Designing an antibody Fv against an S1 motif domain

The starting design was an antibody Fv modelled against the S1 motif domain of small ribosomal subunit protein bS1 from Neisseria meningitidis serogroup B.

Target: GSLVKGSVKSVDAKGAVIALSDEVEGYLPASEFAADRVEDLTTKLKEGDEVEAVIVTVDRKNRSIKLSVK

Starting Fv: VH: QVQLKESGPGLVQPSQTLSLTCTVSGFSLTDYGVNWVRQATGRGLEWMGGVDDDGDTDYNSALKSRLTITRDTSKSQVFLKMHSLQSEDTATYYCARVQILGILPDYALDAWGQGTTVTVSS VL: DIQMTQSPASLSASLGETVTIECRASEDISFGLAWYQQKPGKSPQLLIYNFDDLHTGVPSRFSGSGSGTQYSLKINSLQSEDVASYFCQHGSSTSFTFGGGTKLELK

Every structure and binding outcome described here was computed, not measured. H: and L: mark the heavy and light chains, each numbered sequentially, and unprefixed residues belong to the target.

CDR-H3 lay across the target's strands, with H:I103 against V11, D12, G15, A16 and V17, H:L104 against G15, Y27 and P29, and H:P105 on Y27. From CDR-L1, L:F31 met Y27, P29 and K66, and L:S30 touched K66. Salt bridges joined L:D52 to K14 and R37, L:D53 to K14, and H:D58 to K61. In CDR-L3, L:S93 hydrogen-bonded to D59 and N62, while L:T94 rested on K61. Each mutant was compared with the template, the best design up to that point.

The mutant H:I100S/H:I103F/H:L104P reduced predicted binding. No reliable pose emerged. H:I100 had lacked steady contact, but the other two residues had packed against the strands, where a bulky ring and a backbone-constraining proline may have fitted poorly.

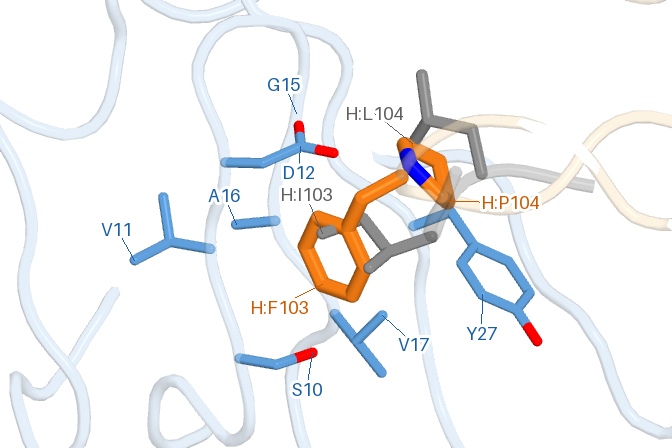
H:I103F and H:L104P overlaid on the template pose near V11, V17 and Y27, with old side chains gray, new ones orange and target residues blue. Each close-up shows one of several predicted models, with close polar atoms joined by dashes; the description keeps to bonds found in a majority of the models.

With H:I103V/H:Y107F, predicted binding was essentially unchanged. The shorter valine gave up A16 and V17 but made a backbone hydrogen bond to D12. H:F107 lost the tyrosine's faint touch on N62, and K61 exchanged its salt bridge with H:D58 for one with L:D1. Gains and losses may have cancelled, and the template stayed.

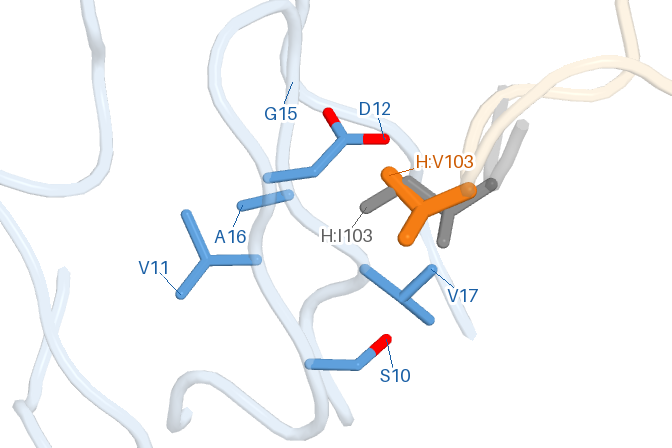
H:I103V beside V11, D12 and G15.

Predicted affinity decreased for H:P105V/L:N50Q/L:S93Y. The complex could not be placed with confidence. Proline had packed on Y27 and serine had bonded to D59 and N62, so a looser CDR-H3 or a crowded CDR-L3 could have been responsible. L:N50 had only grazed K14.

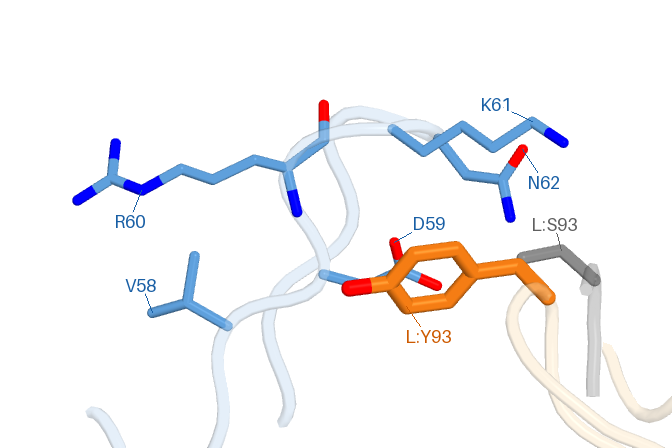
L:S93Y overlaid on the template pose near D59, K61 and N62.

H:G102L/H:L104I also had a negative predicted effect. Its pose was uncertain. Leucine added bulk where glycine had skimmed D12, and isoleucine moved a branch toward the backbone where H:L104 had fitted G15, Y27 and P29. Either could have distorted the loop tip.

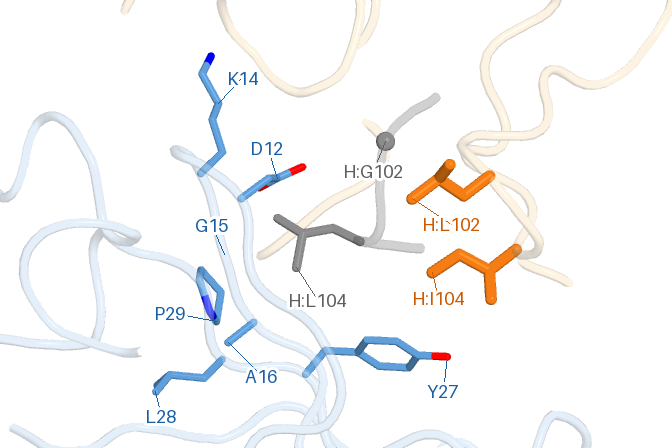
H:G102L and H:L104I overlaid on the template pose near D12, Y27 and P29.

L:I29L/L:S30D left predicted affinity about level. The aspartate formed a salt bridge with K66 and packed on P29, but sat close to E32, whose like charge probably offset the benefit. Position L:29 lost its faint contact with K66, and the bridge from L:D52 to R37 disappeared. Neither mutation was kept.

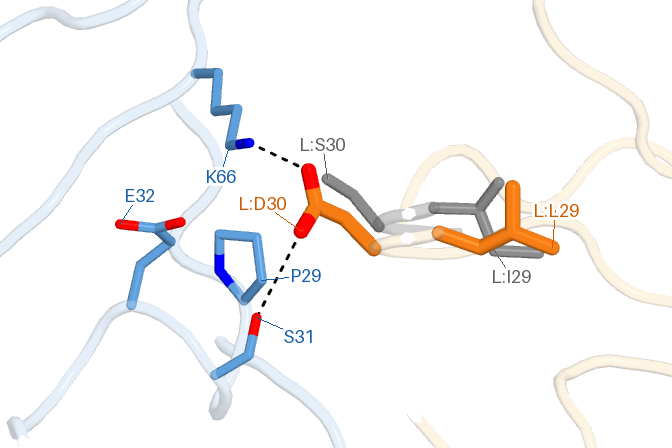
L:S30D and L:I29L near P29, E32 and K66, with the template overlaid on the mutant pose.

The modelled interface deteriorated with H:P105L/L:I29W. No dependable pose was found. The proline on Y27 had again been replaced, and tryptophan may have been too large for a position that had scarcely reached K66.

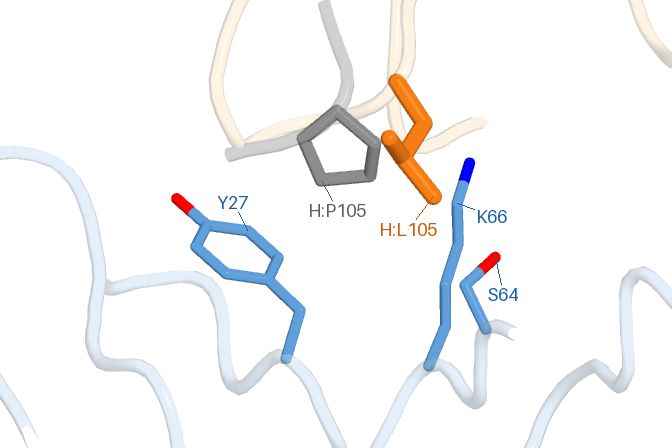
H:P105L near Y27, S64 and K66.

For H:I103F/L:D53S, predicted affinity was lower. Serine could not preserve the salt bridge to K14, and phenylalanine may have overfilled the isoleucine's site. Without a trustworthy pose, these remained inferences.

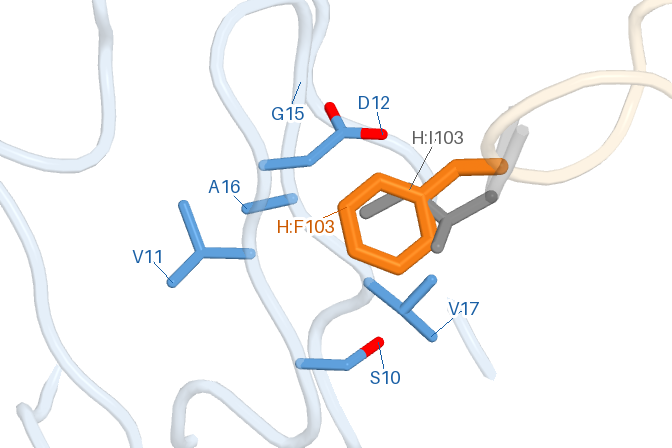
H:I103F overlaid on the template pose near V11, A16 and V17.

H:I103V/L:S30W improved predicted binding and became the template. Where serine had touched only K66, tryptophan spread across P29, E32, V56, K66 and L67. A broad, uncharged ring suits such a mixture of nonpolar residues and long side-chain stems. H:V103 packed on S10, V11, D12, A16 and V17, with a backbone hydrogen bond to D12. L:N50 gained a backbone hydrogen bond to K14, while L:D52 lost R37. Since the valine had earlier appeared in a neutral mutant, tryptophan seemed the likelier contributor, though it was never tested alone.

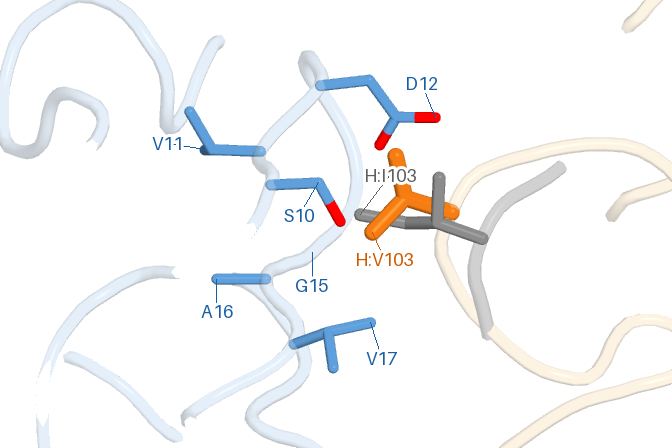
H:I103V beside S10, V11, D12, A16 and V17.

Predicted affinity decreased sharply with H:D52E/H:D56N/L:N50K. The model settled on no clear pose. Neither heavy-chain aspartate had held the target steadily, whereas L:N50 had bonded to K14, which a lysine might repel.

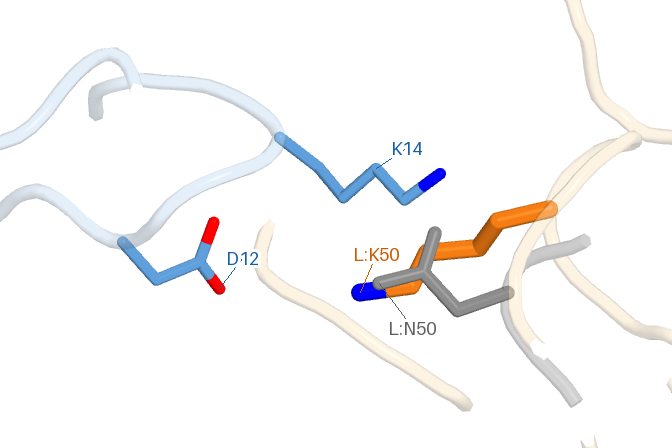
L:N50K near D12 and K14.

H:P105V/L:N50R likewise had a strongly negative predicted effect. The pose was again unreliable. Arginine brought a positive charge to the position beside K14, while valine removed the proline ring from Y27, and their effects could not be separated.

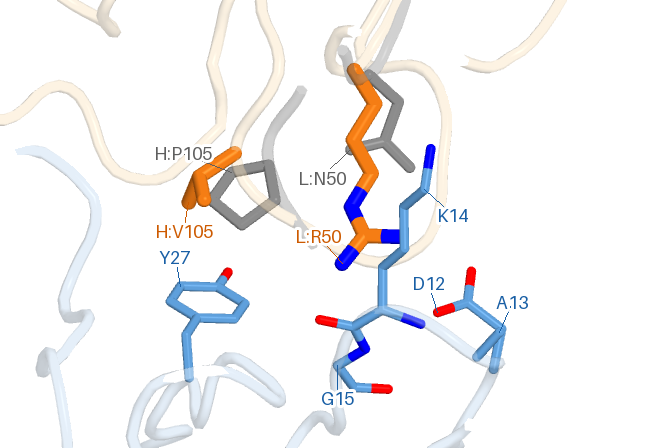
H:P105V and L:N50R overlaid on the template pose near K14 and Y27.

L:S93Q/L:T94D made little difference to predicted binding. Aspartate turned a marginal contact with K61 into a salt bridge, but glutamine lost the serine's hydrogen bond to N62. The exchange appeared roughly even, and the template was retained.

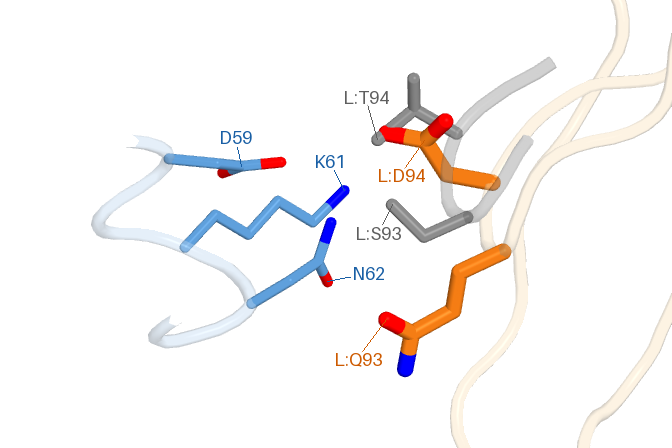
L:S93Q and L:T94D near D59, K61 and N62.

With H:I100R/L:S93Q/L:T94D, predicted affinity increased, and all three mutations entered the template. L:Q93 now packed on N62, while L:D94 lay against K61 and N62, forming a salt bridge with the first and a hydrogen bond with the second. Only H:I100R distinguished this mutant from the previous one, so it made the difference in this background. Yet the arginine merely brushed Y27, suggesting an indirect effect, perhaps on how the loops sat.

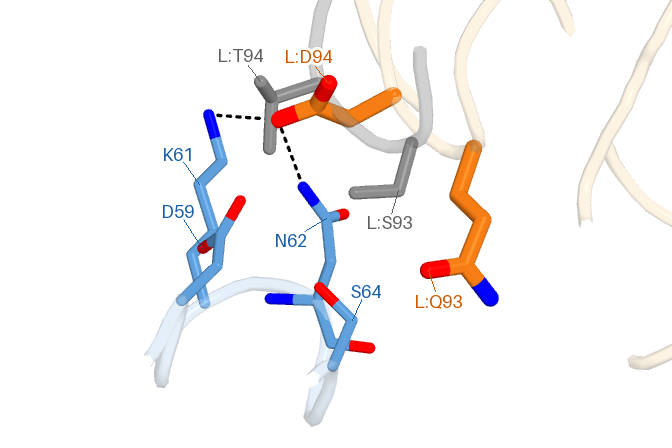
L:S93Q and L:T94D near D59, K61, N62 and S64.

Predicted binding was greatly reduced by H:V103N/L:D94N. No convincing pose remained. Asparagine put a polar group on the partly nonpolar patch that valine had covered, and at L:94 it removed the charge that had paired with K61.

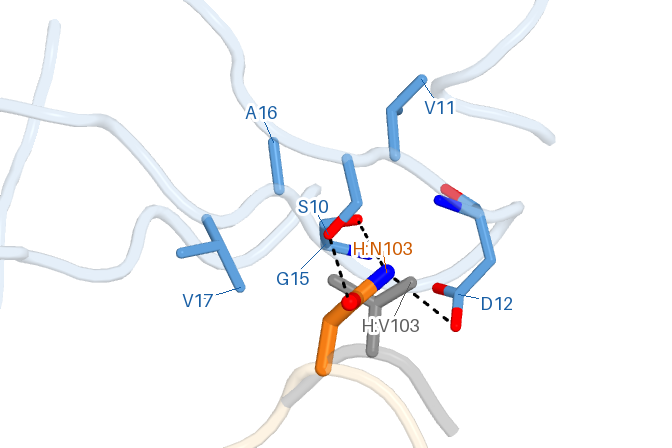
H:V103N near S10, V11, D12 and A16.

H:P105F/L:F31A/L:D94E gave much lower predicted affinity. Its placement was uncertain, but the mutations had altered both the proline and the phenylalanine that packed on Y27. Glutamate kept the charge facing K61, although its extra length may have spoiled the fit to N62.

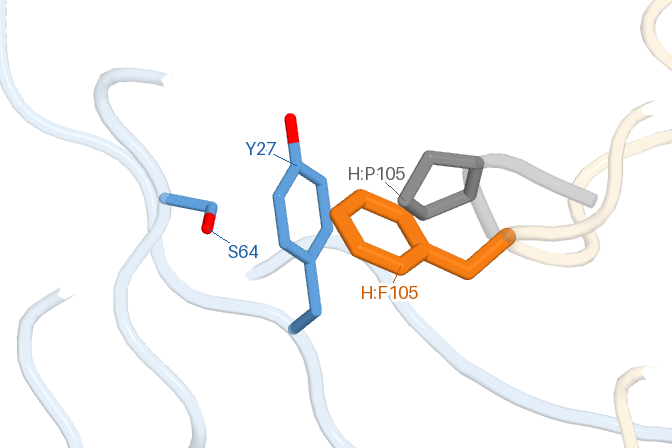
H:P105F overlaid on the template pose near Y27 and S64.

The modelled interface deteriorated markedly with H:V103N/L:F31I. Here a pose was available. H:N103 kept the backbone bond to D12 and added hydrogen bonds to S10, D12 and the backbone of G15. L:I31, however, left Y27 and K66 for K14, and H:L104 lost G15. The new hydrogen bonds apparently could not repay the lost aromatic packing, the cost of burying an amide, or both.

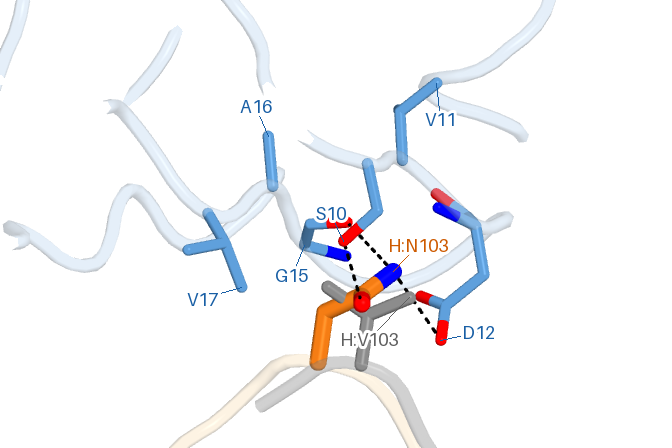
H:V103N beside S10, D12, G15, A16 and V17.

The predicted effect of H:D106N/L:S92D was positive, and both mutations were carried forward. Neither position held a steady contact before or after, so contacts did not explain the gain. Moving a negative charge from CDR-H3 to CDR-L3 may have acted at a distance.

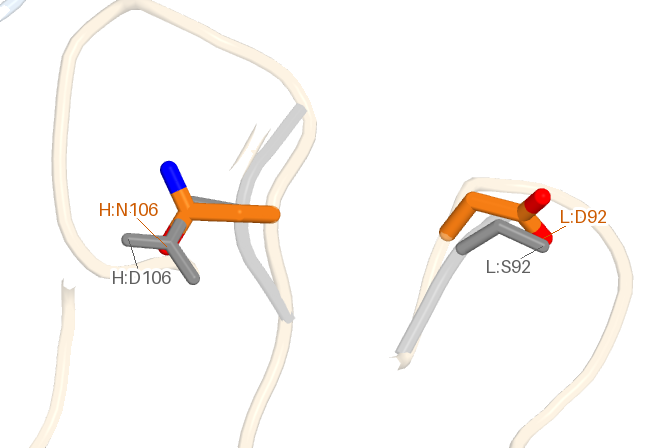
H:D106N and L:S92D, with no target residue close enough to be drawn.

H:L104F/L:W30A/L:F31K caused a large decrease in predicted affinity. No pose could be trusted. Alanine stripped away the tryptophan's broad cover, lysine replaced an aromatic ring beside the positive K66, and phenylalanine may have crowded the leucine's site at G15, Y27 and P29.

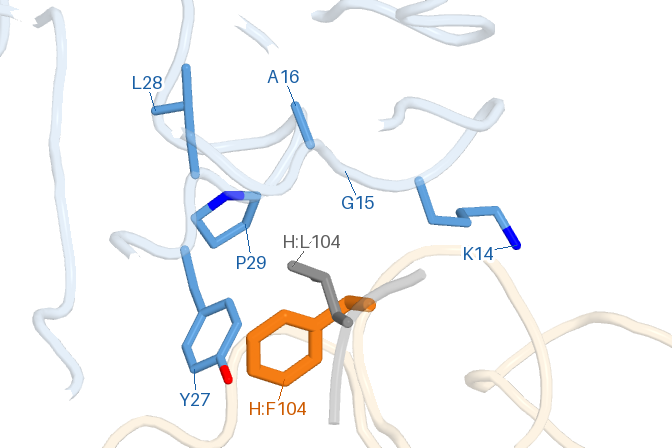
H:L104F overlaid on the template pose near G15, Y27 and P29.

The best design overall carried H:I100R/H:I103V/H:D106N/L:S30W/L:S92D/L:S93Q/L:T94D. Its predicted binding was greatly improved over the start, although the modelled interface was only moderately confident.

Final Fv: VH: QVQLKESGPGLVQPSQTLSLTCTVSGFSLTDYGVNWVRQATGRGLEWMGGVDDDGDTDYNSALKSRLTITRDTSKSQVFLKMHSLQSEDTATYYCARVQRLGVLPNYALDAWGQGTTVTVSS VL: DIQMTQSPASLSASLGETVTIECRASEDIWFGLAWYQQKPGKSPQLLIYNFDDLHTGVPSRFSGSGSGTQYSLKINSLQSEDVASYFCQHGDQDSFTFGGGTKLELK

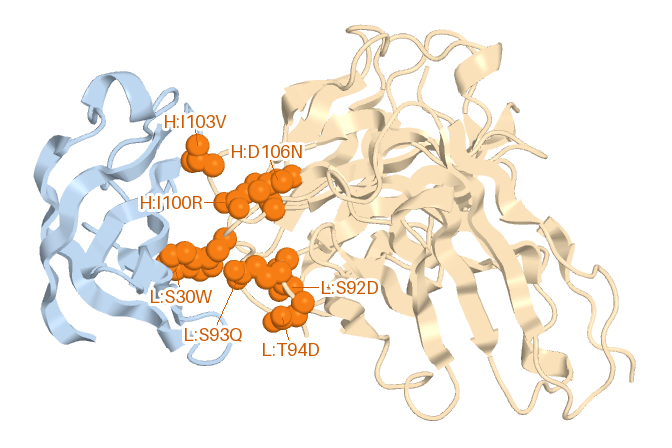
The final complex, with the target pale blue, the Fv pale orange and side chains that differ from the start as orange spheres.

For this target, the predictions favored a largely nonpolar centre: a compact aliphatic residue at H:103 against S10 through D12, A16 and V17, leucine at H:104 and proline at H:105 on Y27, and aromatic rings at L:30 and L:31 spanning Y27, P29, V56, K66 and L67. Around it, they favored acidic partners for the lysines, with L:D52 and L:D53 facing K14 and H:D58 and L:D94 facing K61, although L:D94 also lay near the like charge of D59. Asparagine suited L:50 beside K14, and H:R100 and the H:N106/L:D92 pair helped with little or no direct contact.

The predictions disfavored mutants with phenylalanine or asparagine at H:103, replacements of H:L104 or H:P105, loss of the CDR-L1 aromatics, or positive charge beside K14. Because those changes always came with others, each was a warning rather than an isolated cause.